Q: What chemical problem does this site pose?

A: The target, a bacterial SnoaL-like domain-containing protein, offers a hydrophobic patch of strands bordered by both acidic and basic side chains. A binder must cover the patch while accommodating those charges.

Q: Here are the sequences.

Target: MGSYAENDALGRRLHGALVAGDWSAIRAILAYDAQWTLPGDNRISGVVKGADAIVQRIQDIAAYGVRFDLTDILLSRTDMALAVHNTAERDGVMLDERLATICRVQGDKITSIETFLSDVDNMNAFFI

Starting binder, 63 residues: SKKEDAEEILEMFENKFEFRKEEILEEYKDESEEAKEKALKELENEYDEKLEDILEIVRNILK

Computed backbone of the complex, before any changes:
Amino acid sequence: MGSYAENDALGRRLHGALVAGDWSAIRAILAYDAQWTLPGDNRISGVVKGADAIVQRIQDIAAYGVRFDLTDILLSRTDMALAVHNTAERDGVMLDERLATICRVQGDKITSIETFLSDVDNMNAFFI
Amino acid sequence: SKKEDAEEILEMFENKFEFRKEEILEEYKDESEEAKEKALKELENEYDEKLEDILEIVRNILK
Repeated sequence: MGSYAENDALGRRLHGALVAGDWSAIRAILAYDAQWTLPGDNRISGVVKGADAIVQRIQDIAAYGVRFDLTDILLSRTDMALAVHNTAERDGVMLDERLATICRVQGDKITSIETFLSDVDNMNAFFI
Repeated sequence: SKKEDAEEILEMFENKFEFRKEEILEEYKDESEEAKEKALKELENEYDEKLEDILEIVRNILK
């Protein structure tokens, strides 16, 4: 019950670290055995297992030049989700995606991440 | 299931705004009714603006 404010703060902390490129701060938020499921059929999609693998995938995504604009934080009693608007341009291909990334939370750590996109075809075209 | 995923996202969106409403009511408990009503109206406007972003995601899930 009193976890809404904590999860809101955790989500803002995660996004702030992402924008700053503070990979160690992101790693600190993740459970060692956390998993991330990302849809699509492209270079960065699929299930990655482990906090270090998650941070590597985030770095790989950032290397494409993606701008991560936080549009909202969504909440349940135990979990939070980041609503993000991702934009980029690379080799004449535009990324323009809205997404919700649900983060399952235990204690003060994220244990599971699942991302839902507005346009999976755009993701597949961009992350080649 | 896709329906359950879409429902969860929408529920979490709604829960955030209910939480924000409770925060505003507590924050403004000693403020004028006009200040409180303005803050709640601004929250309602934010809800209306952000709902479309969420619906784009939901449409793709259910596609």

How is each step judged?

A: Against the running best, on which it is built. The complexes are models, so every structure and outcome is computed rather than measured.

Q: Is binding enhanced by the binder mutations Asp5 to Phe and Ile9 to Gly?

A: No, it is predicted to be greatly diminished, with no reliable pose. Both original residues rest on target Phe116. Glycine probably gives up that packing and destabilizes the first helix.

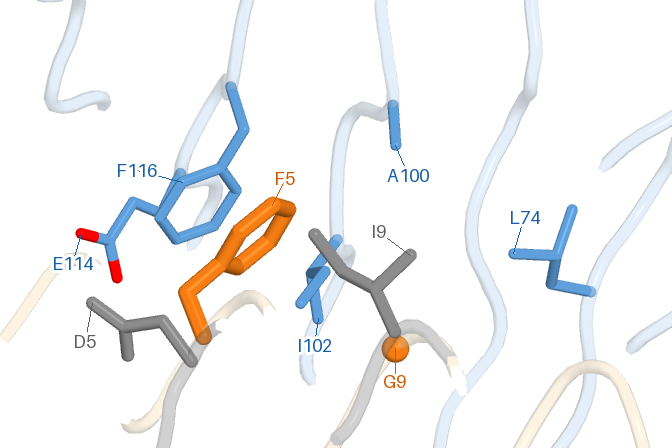
Asp5 to Phe and Ile9 to Gly, overlaid on the earlier pose near target Phe116, with old side chains gray, new ones orange and target residues blue. Here and below, any dashes link polar atoms that lie close in one sampled model; a bond that most other predictions lack is treated as absent in the text.

Q: Should Lys16 to Ala with Phe19 to Glu bind worse than the running best?

A: Yes, far worse in the prediction, which finds no convincing placement. Lys16 pairs with target Asp72, and Phe19 covers target Tyr4, Ala5 and Leu75. A carboxylate may suit that largely nonpolar surface poorly.

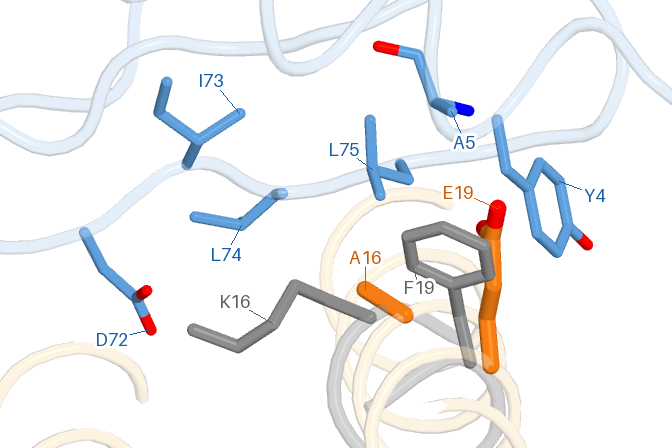
Lys16 to Ala and Phe19 to Glu, overlaid on the earlier pose near target Tyr4, Asp72 and Leu75.

Q: After Asp5 to Asn and Glu8 to Asp, is binding more or less avid?

A: Much less avid, the model suggests. Asn5 still meets target Phe116, but the shortened residue 8 loses its packing on target Ile102 and its salt bridge to target Arg104. Reach seems to matter here.

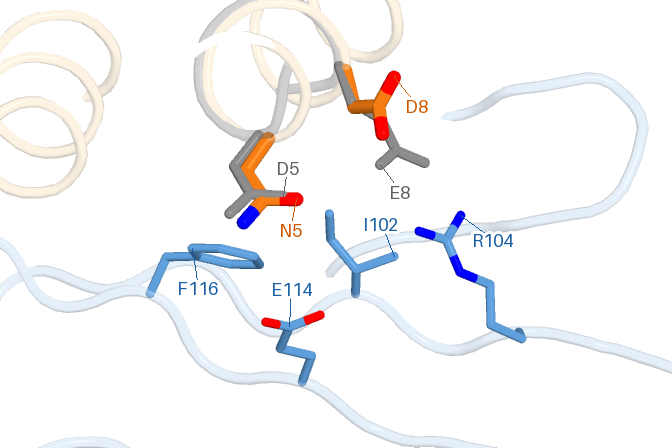
Asp5 to Asn and Glu8 to Asp beside target Ile102, Arg104 and Phe116.

Q: Does Glu11 to Asp with Phe19 to Tyr hold on more tightly?

A: As modelled, yes, and it becomes the running best. Residue 11 only grazes target Leu75 either way, while Tyr19 keeps target Tyr4 and Ala5 but leaves Leu75. These contacts do not explain the gain.

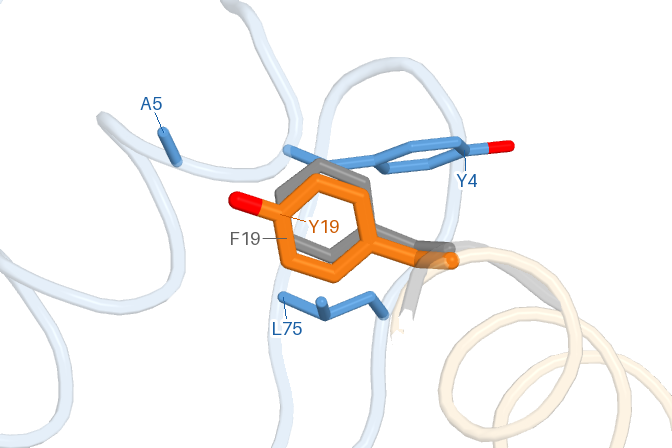
Phe19 to Tyr beside target Tyr4, Ala5 and Leu75.

Q: What is expected of Tyr19 to Phe with Ile61 to Val?

A: Likely comparable binding, so the running best stays. Phe19 regains target Leu75, Val61 still reaches target Phe116, and binder Glu56 picks up target Ser118. Either aromatic ring seems acceptable at 19.

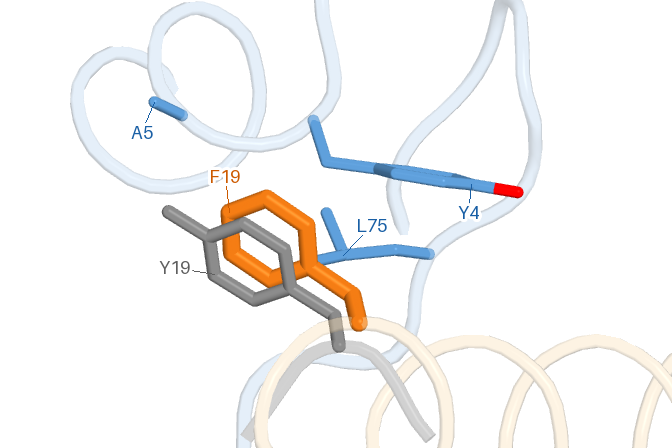
Tyr19 to Phe beside target Tyr4, Ala5 and Leu75.

Q: Are Lys16 to His and Ile57 to Phe likely to make the binder stickier?

A: No, far less sticky by prediction, and the pose is uncertain. Ile57, on the second helix, fits against target Arg98, Leu99, Ala100 and Phe116, where a ring may be too bulky. Histidine also replaces the lysine that pairs with target Asp72.

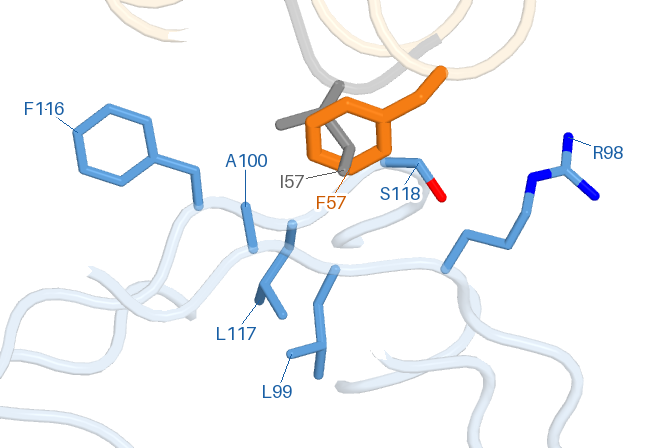
Ile57 to Phe beside target Arg98, Leu99, Ala100 and Phe116.

Q: Do Lys16 to Asp and Tyr19 to Trp enhance binding?

A: No, predicted binding falls sharply, leaving no dependable pose. Aspartate would face target Asp72 with a like charge, and tryptophan may crowd target Tyr4 and Ala5.

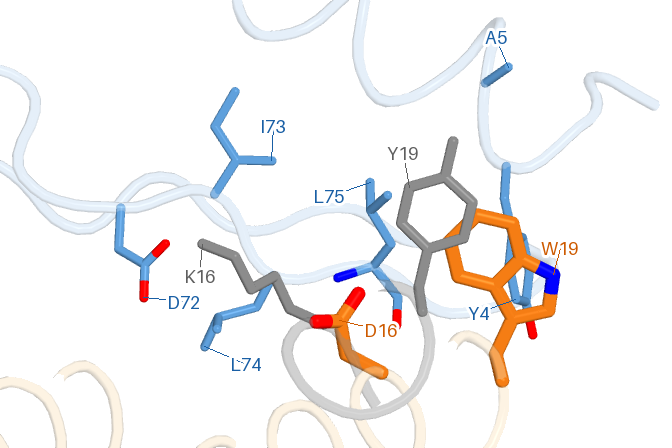
Lys16 to Asp and Tyr19 to Trp near target Tyr4, Ala5 and Asp72.

Q: Should Phe13 to Met with Lys16 to Asn bind worse?

A: Yes, worse in the model. Asn16 trades the salt bridge for hydrogen bonds to target Asp72 and the Ile73 backbone. It also meets target Leu74, but Met13 and binder Ile54 largely let go of that leucine, which may be the cost.

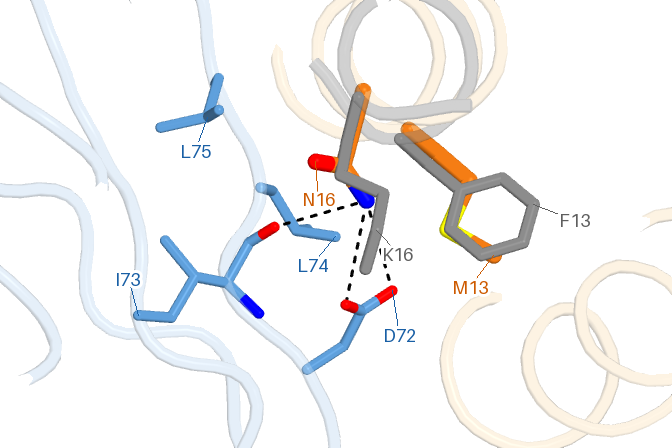
Phe13 to Met and Lys16 to Asn beside target Asp72, Ile73 and Leu74.

Q: After Phe17 to Trp and Asn60 to Asp, is binding more or less avid?

A: Less avid, by prediction. Trp17 gains a hydrogen bond to target Asp72, but binder Lys50 loses its salt bridge there. Asp60 drops the hydrogen bond to the target's Leu117 backbone, plausibly because it lacks asparagine's donor group.

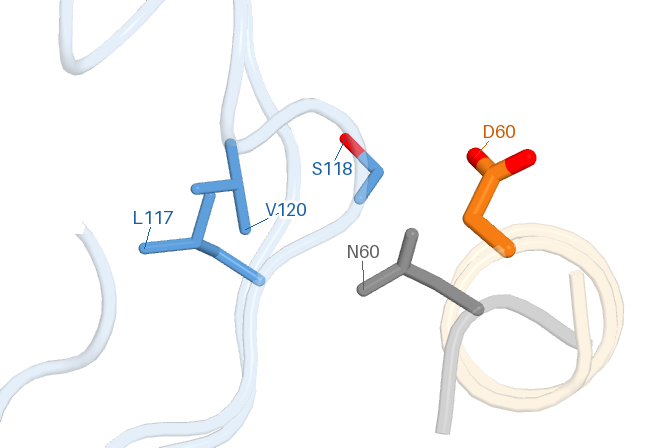
Asn60 to Asp beside target Leu117 and Ser118.

Q: Does Arg20 to Glu with Asp53 to Arg grip more tightly?

A: No, the computed grip loosens greatly, and no trustworthy pose emerges. Arg20 has no stable partner at this stage, but Asp53 pairs with target Arg98, which an arginine would probably repel.

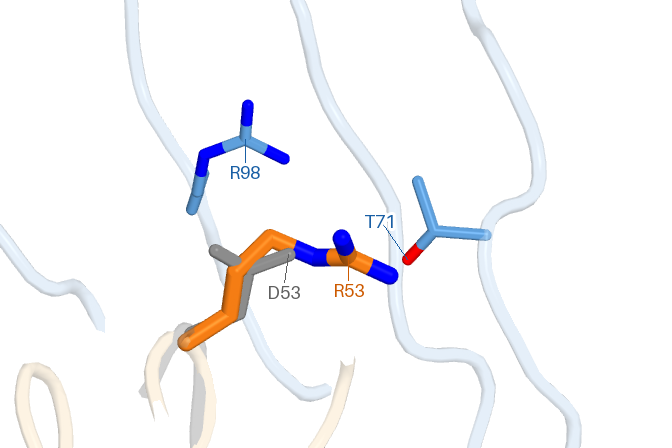
Asp53 to Arg, overlaid on the earlier pose near target Thr71 and Arg98.

Q: What is expected of Glu56 to Gln with Asn60 to Ile?

A: Likely severe impairment, with no settled pose. Glu56 only brushes the target, so the likelier cause is Ile60, whose side chain cannot hydrogen-bond to the target's Leu117 backbone.

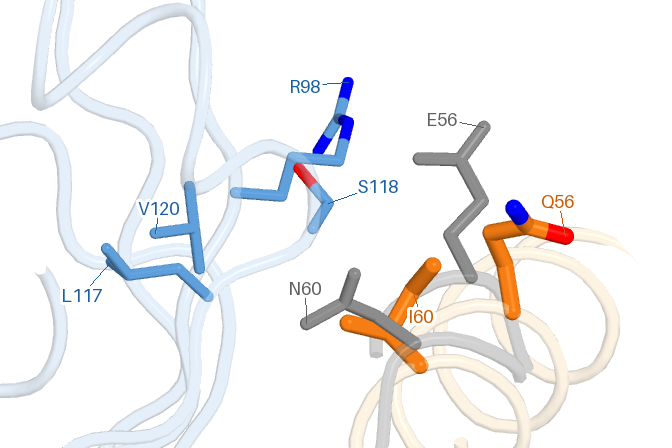
Glu56 to Gln and Asn60 to Ile near target Arg98, Leu117 and Ser118.

Q: Would Lys50 to Gln and Glu56 to Val make it stickier?

A: No, it is expected to be less sticky. Gln50 keeps the hydrogen bond to the target's Thr71 backbone but forfeits the salt bridge to Asp72. Val56's new packing on target Arg98 and Ser118 apparently does not compensate.

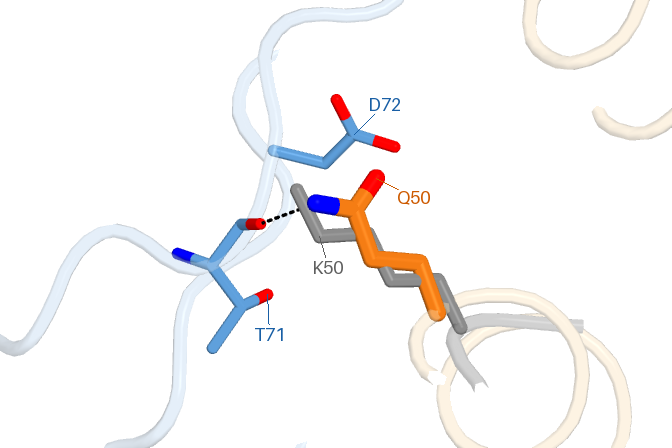
Lys50 to Gln beside target Thr71 and Asp72.

Q: Is binding enhanced by Glu56 to Ala and Ile57 to Val?

A: Yes, enhanced in the prediction, and both carry forward. Ala56 skims target Ser118, while Val57 keeps target Leu99 and Phe116 but releases Arg98 and Ala100. Smaller side chains may seat the helix more comfortably, though neither mutation can be credited alone.

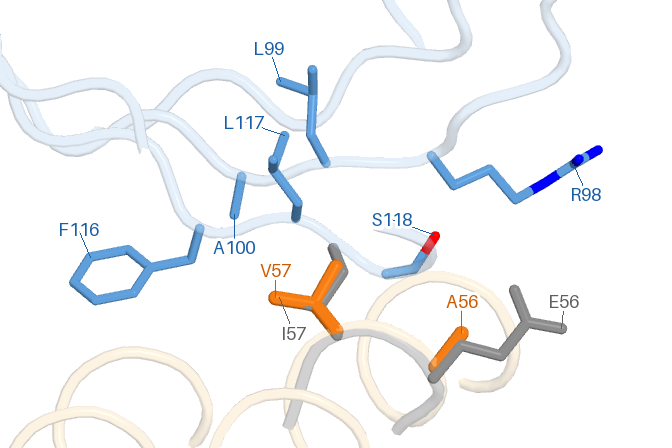
Glu56 to Ala and Ile57 to Val beside target Leu99, Phe116 and Ser118.

Q: Should Met12 to Trp with Phe13 to Val bind worse?

A: Yes, predicted to be far worse, with no credible placement. Met12 nestles among target residues including Leu74, Leu75, Met80 and Ala81, and its backbone hydrogen-bonds to that of Leu75. A rigid indole probably cannot fit there. Valine, meanwhile, replaces a ring resting on Leu74.

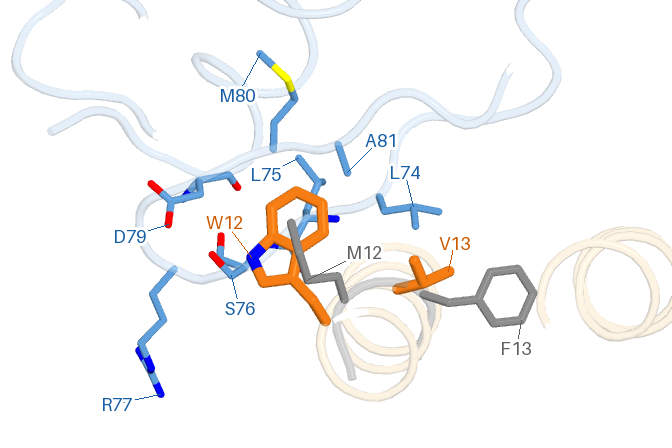
Met12 to Trp and Phe13 to Val, overlaid on the earlier pose near target Leu74, Leu75 and Met80.

Q: After Glu8 to Leu and Ile54 to Leu, is binding more or less avid?

A: Less avid, as computed. The new leucines keep their respective packing on target Ile102 and Leu74, but the salt bridge to target Arg104 disappears, as does binder Lys50's hydrogen bond to target Thr71. Packing alone seems insufficient at 8.

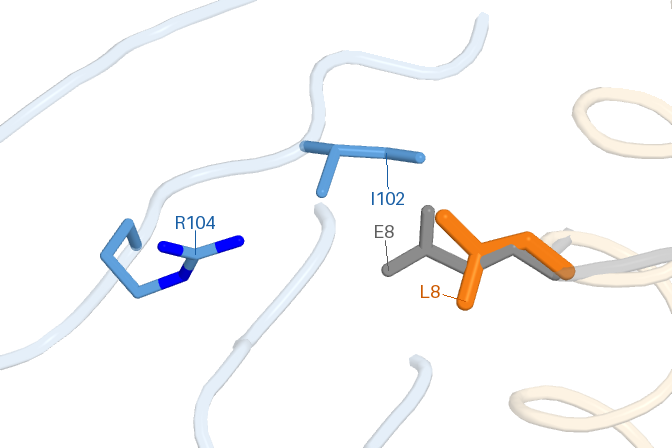
Glu8 to Leu beside target Ile102 and Arg104.

Q: Does Glu8 to Pro with Val57 to Thr hold on more tightly?

A: No, its modelled hold is much weaker. Pro8 loses target Ile102 and Arg104 and may distort the helix. The more polar Thr57 keeps target Leu99 but leaves Phe116, as does binder Ile9.

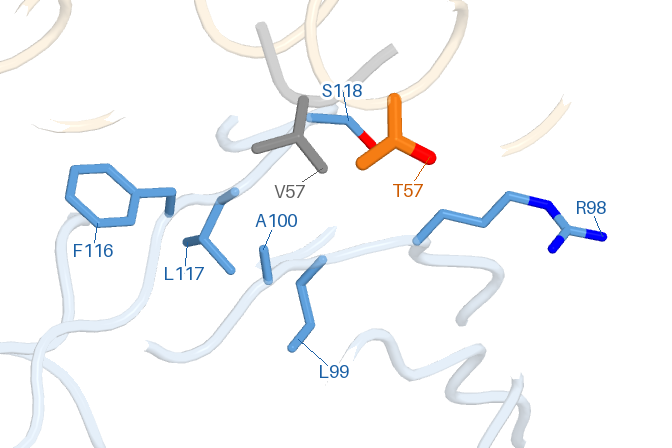
Val57 to Thr beside target Leu99 and Phe116.

Q: What is expected of Phe13 to Ala with Lys16 to Ala?

A: Likely improvement, and both are kept. Ala13 still touches target Leu74. Ala16 gives up the salt bridge to target Asp72 and the hydrogen bond to the Ile73 backbone, but packs on Leu74 and Leu75. Binder Asn15 and Tyr19 gain contacts with the target's first helix, suggesting a closer approach. The earlier failure with Ala16 may therefore owe more to Glu19.

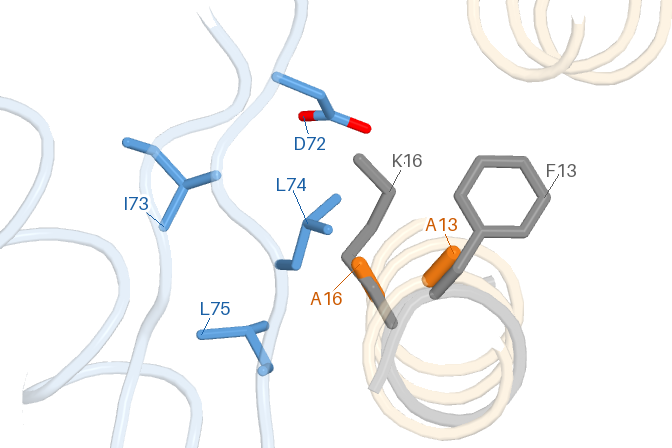
Phe13 to Ala and Lys16 to Ala beside target Asp72, Leu74 and Leu75.

Q: Which design is best overall?

A: This one, with a confident modelled interface and far better predicted binding than the start. It carries Asp11, Ala13, Ala16, Tyr19, Ala56 and Val57.

Final binder: SKKEDAEEILDMAENAFEYRKEEILEEYKDESEEAKEKALKELENEYDEKLEDILAVVRNILK

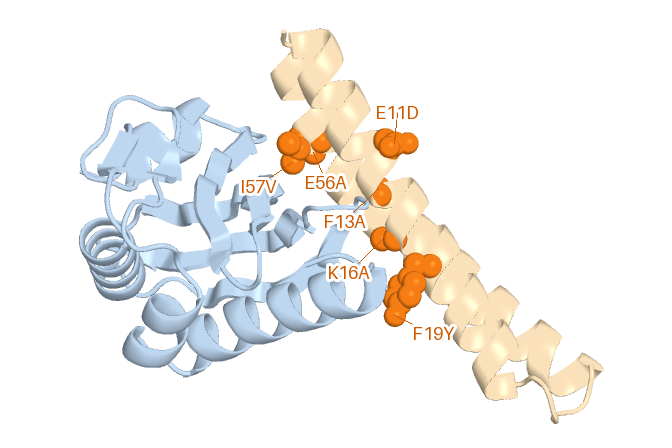
The final complex, with the target pale blue, the binder pale orange and side chains changed from the start as orange spheres.

Q: What does this target want from a binder?

A: The predictions favor a close-fitting hydrophobic center: binder Met12 and the small Ala13 and Ala16 over target Leu74 and Leu75, Ile54 on Leu74, and aliphatic residues at 9, 57 and 61 around target Phe116. Binder position 19 suits Tyr or Phe against target Tyr4 and Ala5.

At the rim, they favor matched partners: binder Glu8 with target Arg104, Asp53 with target Arg98, Lys50 with target Asp72, and Asn60 with the target's Leu117 backbone. In the final model, binder Arg20 also pairs with target Asp8 and Asp72.

Because mutations come in pairs, individual blame remains an inference. Still, the predictions argue against large rings at binder positions 12 and 57, acids at 16 and 19, glycine or proline in the first helix's contact face, and breaking the rim pairings at 8, 50, 53 and 60.